# Mutating a minibinder against a nucleotidyltransferase-like protein

Our starting design is a 78-residue minibinder with two helices, and its model settles on no reliable way of sitting against the target, a nucleotidyltransferase-like protein from Betaproteobacteria. Every structure and binding verdict here is a prediction from a modelled interface, not a measurement.

Target sequence: MTEFHTLYLPEKYAEQVRDLLQKHIPEAEVWAYGSRVRGDFYDASDLDLVARFPSTKKRDVFRLCAMAEAFQESNLPIIVQIIDWDGIPNSFREEILAKYVVVQKGAGDAMD

Starting design: NKEKEIKKLREIKKKLYKMQQGILKIIFILDEFIDEHDDDDDEEIKELIRIIISMLMELFEILHKLRRYIERALAERQ

Predicted structure:
Amino acid sequence: MTEFHTLYLPEKYAEQVRDLLQKHIPEAEVWAYGSRVRGDFYDASDLDLVARFPSTKKRDVFRLCAMAEAFQESNLPIIVQIIDWDGIPNSFREEILAKYVVVQKGAGDAMD
Amino acid sequence: NKEKEIKKLREIKKKLYKMQQGILKIIFILDEFIDEHDDDDDEEIKELIRIIISMLMELFEILHKLRRYIERALAERQ
């Protein structure tokens, strides 16, 4: 098992999230963090995602906007927020590194 | 009461999310403007735009922290 943390999200929603990520940003490694990983979530808790792109092109913001729109247009009953790893402060990165689950491996050339 | 408070907190969380989505769209447009005028000598306006992008990123972060606070508040009431 490559993950040692649990993502607290019904499998039907997790599958929809993975399908949308693969369709829109298949090259990105995507991690889940926040309450659905820590275990202090509620039914309506957001799903917090961070995307790590294999290259740091300025177009990453555009791709995240398109991805966020795809989640908003889906029939998912929860808010899915996705942010760019490269665009957040180090303190935020350290919070995420403390506990996360890999949702999508991406292209693999930027693997840990 | 508790149910009214939960409903209000959920509404606030949704509005903060909508603000964050709007911020990302604005940042995208501003990034595109800078890219399209890379050859332009008007560095003064481009510098102002970069400052605005930096401020929008900070606002996005503050809104994220507030949504996390609201998530904890909702969890405590459930």

All mutations are in the binder. Each design is made from the best one so far, the baseline, and compared with it.

## Y17F, F28W, I34H

Q: Which direction does predicted binding move with Y17F, F28W and I34H?

A: Nowhere much, so the baseline stays. On the first helix, F17 lies against target I79 and Q81, W28 meets target R59 and V61, and H34 finds no lasting partner. These contacts do not explain the flat result.

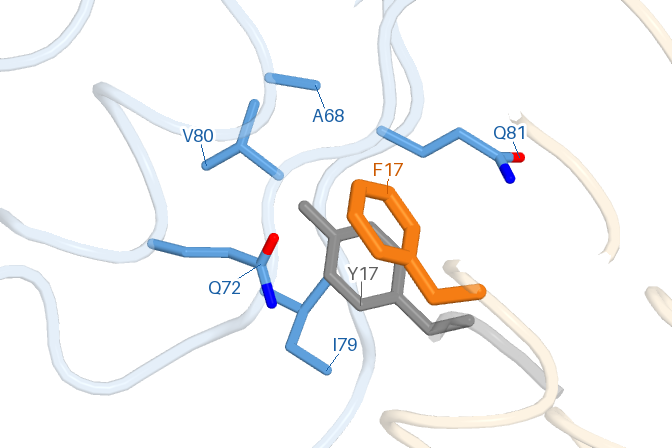
Y17F near target I79 and Q81, with the old side chain gray, the new one orange and target residues blue. Throughout, dashed lines are the polar contacts of just the one model drawn; a bond that most other predictions lack is treated as absent in the text.

## Y17L, K25R, E32K

Q: Is the Y17L, K25R, E32K variant predicted to bind worse than the baseline?

A: Yes, it is worse. The first helix loses an aromatic ring and gains positive charge, but neither design has a dependable placement from which to read a cause.

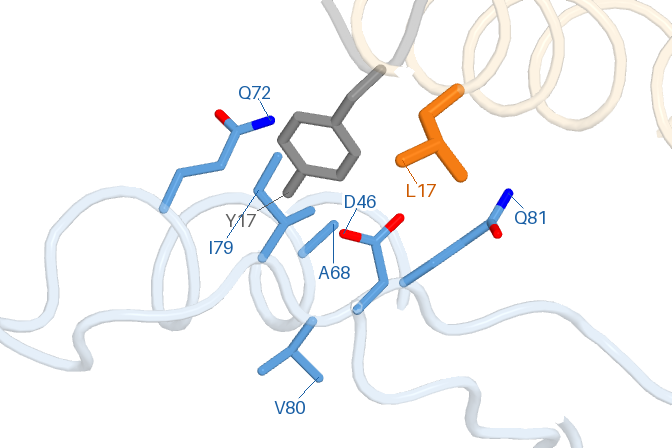
Y17L near target Q72, I79 and Q81.

## E61F

Q: Would E61F be expected to mature affinity?

A: Yes, predicted affinity improves, and this becomes the baseline. The binder now has a defined seat, with F61 on its second helix against target I88, P89 and F92. That nonpolar patch probably welcomes a phenyl ring, whereas burying glutamate would strip water from a charge.

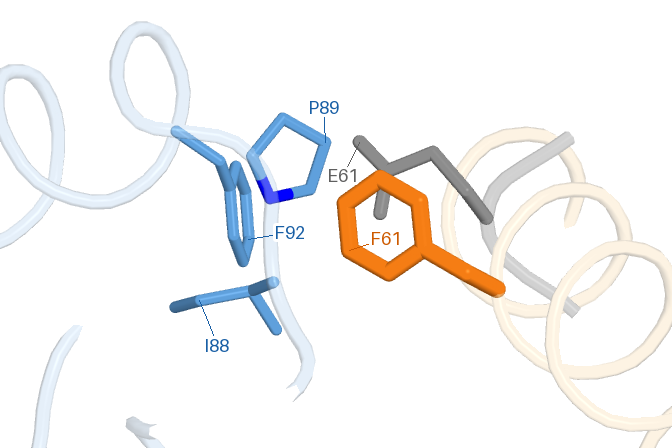
E61F with target I88, P89 and F92.

## D31E, R68Y, Q78I

Q: How do D31E, R68Y and Q78I rate in prediction: helpful, harmful or neutral?

A: Neutral, and they are not kept. D31 only grazes target K58, while E31 reaches target V61 and F62. Position 78 touches target Y42 either way. Y68 replaces arginine's salt bridge to target E95 with hydrogen bonds to target R38 and E95 and broader packing. Polar contacts lost at binder R67 and R72 may offset any benefit.

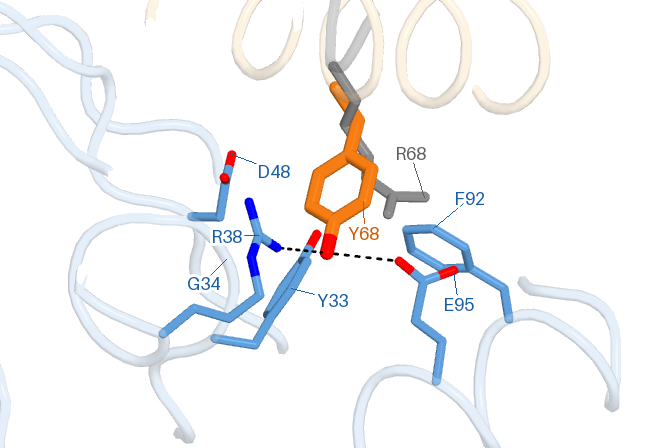
R68Y among target Y33, R38, F92 and E95.

## K13H, R68Q, L74E

Q: Could K13H, R68Q and L74E cost the binder some of its modelled grip?

A: Yes, the predicted grip loosens sharply, and no reliable placement remains. In the baseline, K13 and R68 form salt bridges with target D46 and E95 respectively, and L74 rests on target Y42. Removing both positive charges while adding a negative one plausibly suits these acidic partners poorly.

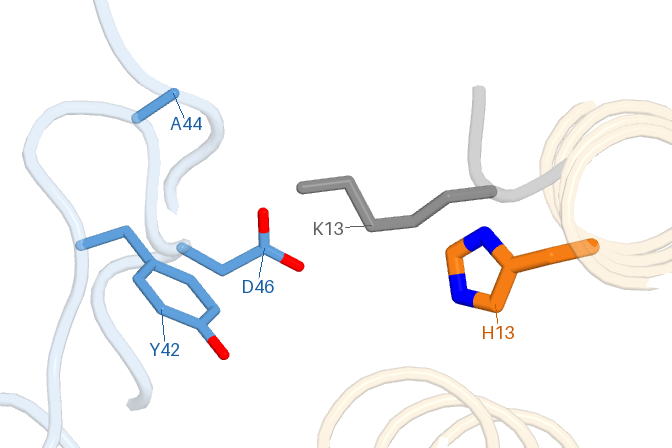
K13H near target Y42, A44 and D46.

## F60Y, F61M, A75P

Q: Is weaker binding expected with F60Y, F61M and A75P?

A: Yes, much weaker binding is predicted, with no settled position. Baseline F60 touches target I83, F61 covers the patch around target P89, and A75 brushes target D40 and Y42. Proline may disrupt the helix and methionine may replace the ring poorly, but their effects cannot be separated.

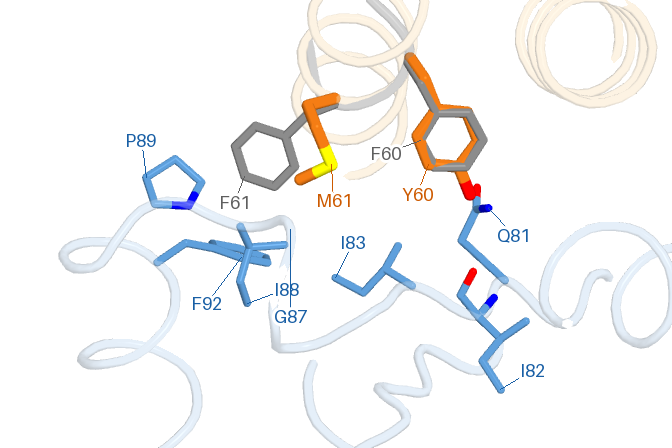
F61M and F60Y, overlaid on the earlier design's pose, near target I83, P89 and F92.

## K25I, F28I, D35Y

Q: Which way does computed binding go with K25I, F28I and D35Y?

A: Downward. Position 25 leaves target E69 and only skims target C65, while position 35 loses its faint touch on target K58. I28 keeps the contact with target F62 and adds target V61 and C65, but binder H64 loses its hydrogen bond to target Y33. Wider contact at one position need not improve the whole.

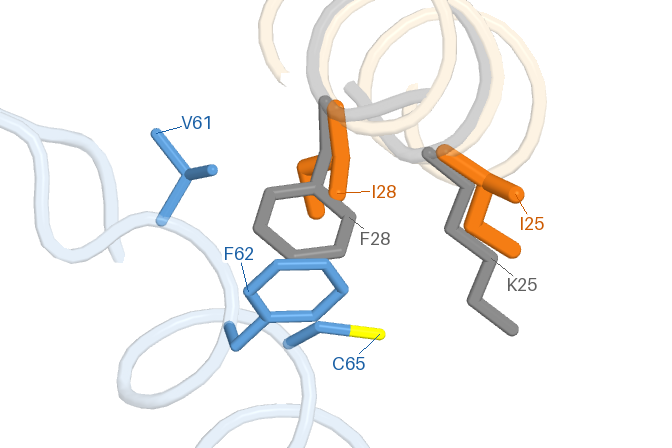
F28I and K25I near target V61, F62 and C65, with the old binder overlaid on the new pose.

## M57K, H64Y, E71Q

Q: Is the M57K, H64Y, E71Q variant predicted to be a worse binder?

A: No, it is better, and all three carry forward. Y64 keeps histidine's hydrogen bond to target Y33 and adds one to target D48. Q71 gives up hydrogen bonds to target Y42 and S45 but holds the backbone of target D46 without glutamate's repulsion. Either change could explain the gain. Position 57 makes no steady contact before or after.

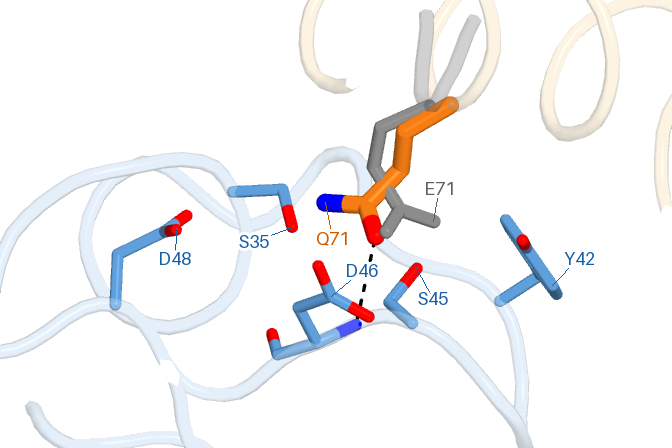
E71Q beside target Y42, S45 and D46.

## R68E

Q: Would R68E be expected to count as affinity-maturing?

A: No, it erodes predicted affinity. R68 lies near the like charge of target R38, and glutamate turns that into a salt bridge. However, it abandons target E95 and F92 and approaches the acidic target D48, while binder Y64 loses its hydrogen bonds. Relieving one repulsion apparently costs more than it returns.

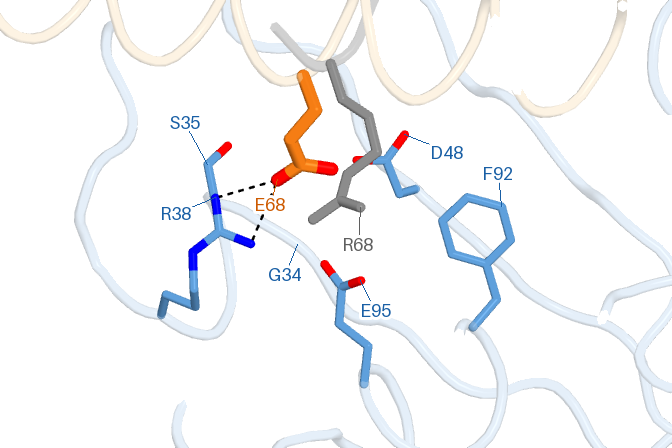
R68E among target R38, D48 and E95.

## K13R, Y17H, R67K

Q: Do K13R, Y17H and R67K help, hurt or leave predicted binding alone?

A: They hurt badly, and the placement becomes uncertain. Baseline K13 and R67 both pair with target D46, while Y17 lies on target Q72, I79 and Q81. Two swaps preserve charge, which casts suspicion on the smaller ring at 17, though this design cannot isolate it.

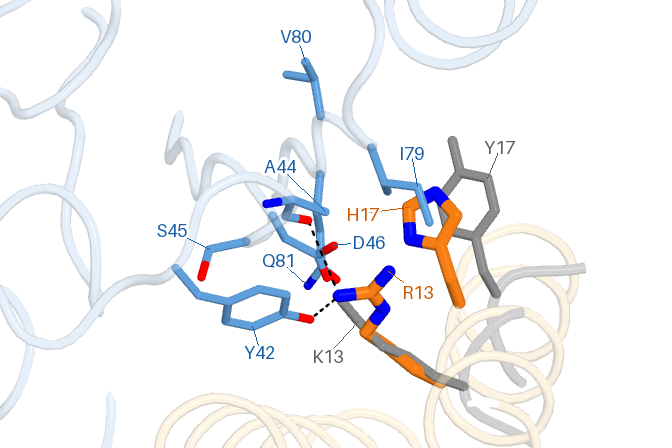
Y17H and K13R near target Y42, D46, I79 and Q81.

## K13R, I52T, F60I

Q: Could K13R, I52T and F60I loosen the binder's predicted hold?

A: No, the modelled hold tightens, giving a new baseline. The binder shifts: where F60 grazes target Q81 and I83, I60 sits against target F92. Binder F28 gains target R59 and V61, and binder D31 forms a salt bridge with that arginine. R13 keeps the hydrogen bond to target Y42 but loses the bridge to target D46, and position 52 stays off the interface. The new seating may matter more than any single contact.

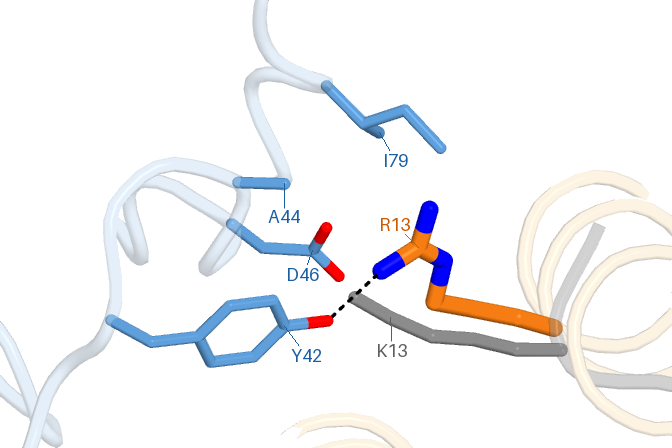
K13R beside target Y42 and D46.

## I29Q, E58M, R67M

Q: Is the I29Q, E58M, R67M variant expected to bind less well?

A: Yes, far weaker binding is predicted, without a dependable pose. Baseline I29 has no regular partner, E58 touches target P89, and R67 bridges target D46 and D48. Leaving that acidic pair without a countercharge is a likely contributor.

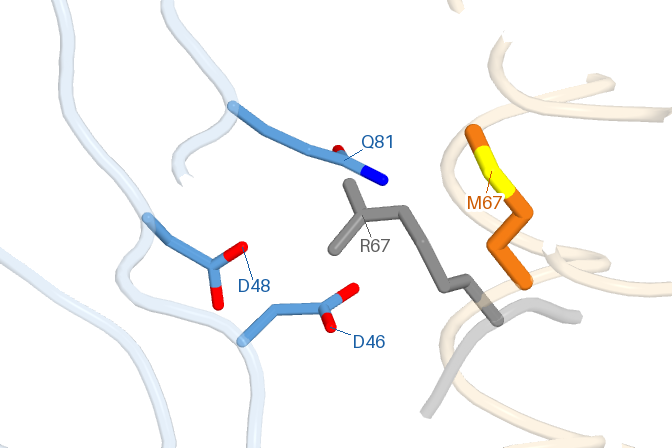
R67M near target D46, D48 and Q81.

## I60W, R67S, Q71Y

Q: Where does predicted binding move with I60W, R67S and Q71Y?

A: Steeply downward, and the binder loses its defined seat. Serine cannot replace R67's salt bridges. Bulky rings may also crowd the places where I60 meets target F92 and Q71 bonds to the backbone of target D46.

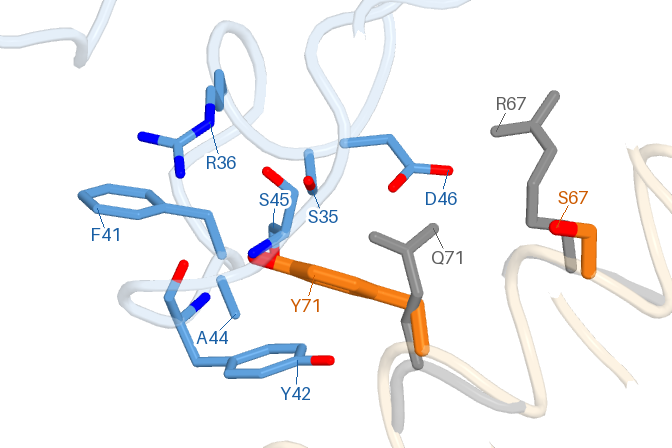
Q71Y and R67S, overlaid on the earlier design's pose, near target Y42, S45 and D46.

## R67K

Q: Is R67K alone predicted to bind worse than the baseline?

A: No, it is better, and we keep it. Lysine retains the salt bridges to target D46 and D48 while dropping arginine's contact with target Q81. Binder Y17 gains a hydrogen bond to the backbone of target V80, and binder L24 reaches target G87. The slimmer cation may let these residues settle more favorably.

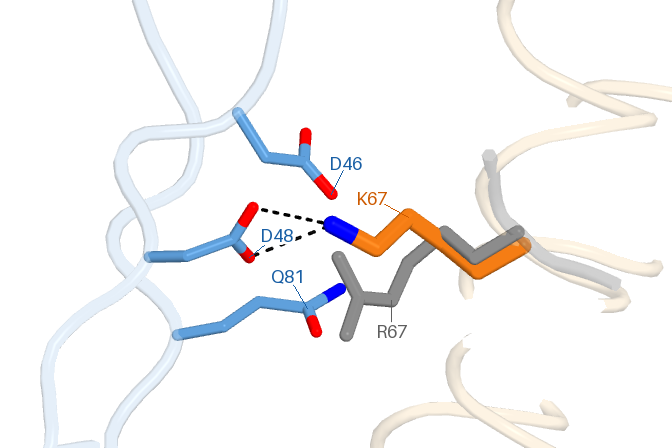
R67K with target D46, D48 and Q81.

## A75R

Q: Would A75R be expected to be an affinity-maturing mutation?

A: No, predicted affinity erodes severely. A75, late in the second helix, rests on target Y42. Arginine keeps that contact and adds target D40, but binder Y17 loses its backbone hydrogen bond and binder L24 and K25 lose some packing. The long side chain may lever the first helix out of place.

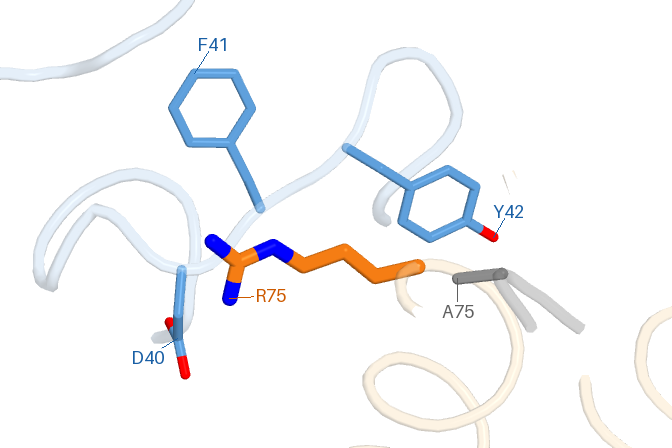
A75R beside target D40, F41 and Y42.

## L24R, F61L, K67W

Q: How would you rate L24R, F61L and K67W: helpful, harmful or neutral?

A: Very harmful to predicted binding, leaving no trustworthy pose. Arginine brings charge where L24 meets target I83 and G87, leucine removes the ring lying on target P89 and F92, and tryptophan cannot form K67's salt bridges. Any of them could contribute.

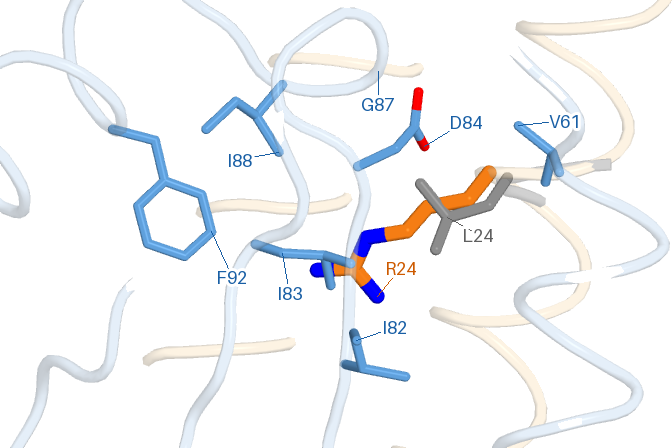
L24R, overlaid on the earlier design's pose, near target I83, D84 and G87.

## Y17N, F61M, Q71E

Q: Might Y17N, F61M and Q71E weaken the predicted grip?

A: Yes, the computed grip weakens greatly. N17 hydrogen-bonds to target D46 and Q81 but loses tyrosine's hold on target I79 and V80. M61 keeps target P89 and F92 while losing target S91 and E95. E71 forfeits the backbone bond to target D46 and puts negative charge near target D46 and D48. Reduced packing and repulsion probably combine.

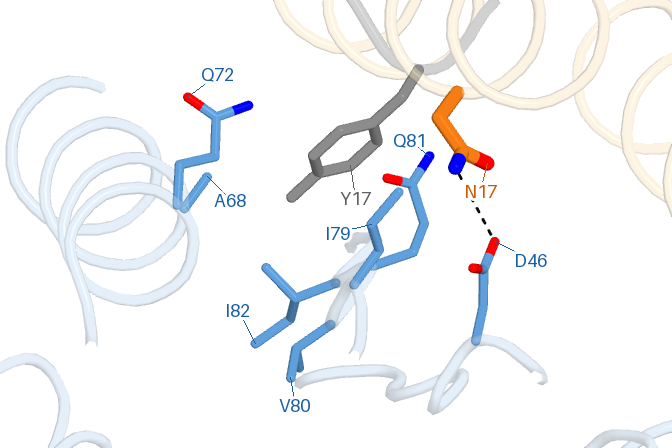
Y17N among target D46, I79, V80 and Q81.

## Y17H

Q: Would poorer binding be expected from Y17H alone?

A: Yes, much poorer binding is predicted. Histidine still touches target I79 and Q81, but hydrogen-bonds to target Q81 instead of the backbone of target V80. Binder K25 and I29 also come off target F62. Tyrosine's larger, less polar ring and longer reach seem to help seat this helix, supporting our suspicion about the K13R, Y17H, R67K design.

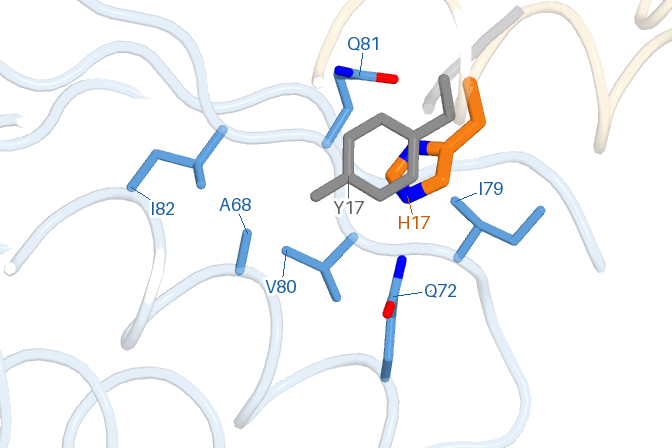
Y17H with target I79, V80 and Q81.

## E32N

Q: Which direction does modelled binding take with E32N?

A: Downward. Neither side chain at this first-helix position contacts the target consistently. Binder I29 loses target F62, but the contacts offer no clear explanation.

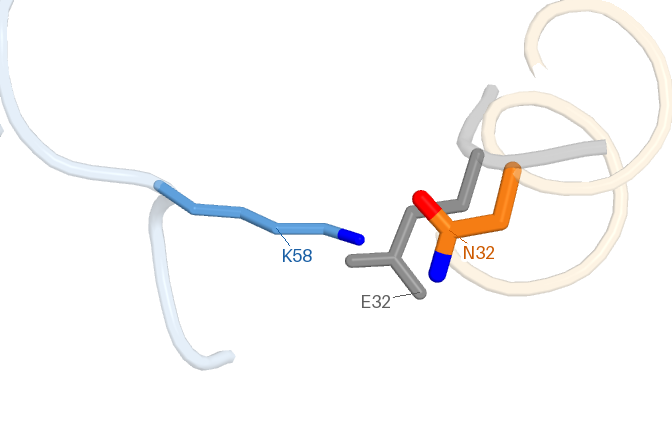
E32N with target K58.

## What this target wants from a binder

The best design carries K13R, I52T, M57K, F60I, E61F, H64Y, R67K and E71Q. It has a confidently modelled interface and is predicted to bind far better than the start.

Final design: NKEKEIKKLREIRKKLYKMQQGILKIIFILDEFIDEHDDDDDEEIKELIRITISMLKELIFILYKLKRYIQRALAERQ

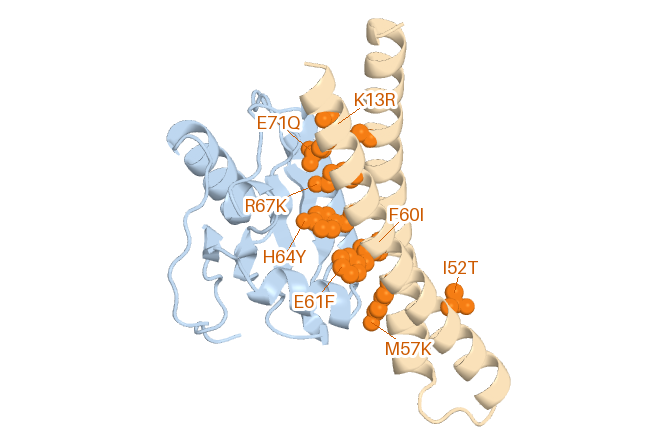
The final complex, with the target pale blue, the binder pale orange and side chains that differ from the start as orange spheres.

On the second helix, the predictions favor phenylalanine at 61 against target P89 and F92, and lysine at 67 against target D46 and D48. Single mutations support both. They also favor a small residue at 75, where alanine far outperforms arginine, and arginine over glutamate at 68, facing target E95. Binder I60, Y64 and the neutral Q71 fit their surroundings, and K57 ends up bonded to the backbone of target D86, but each arrives with other mutations, so its own worth is uncertain.

On the first helix, the predictions favor tyrosine at 17, lying across target I79 and Q81 and reaching the backbone between them. Binder L24 and F28 supply nonpolar packing near target I83 and F62 respectively, though neither is tested alone.

The predictions argue against histidine at 17, against acidic side chains near target D46 and D48 and, from combined mutations only, against removing the charge at 67. Even a residue without steady target contact, such as binder E32, cannot be assumed free to change.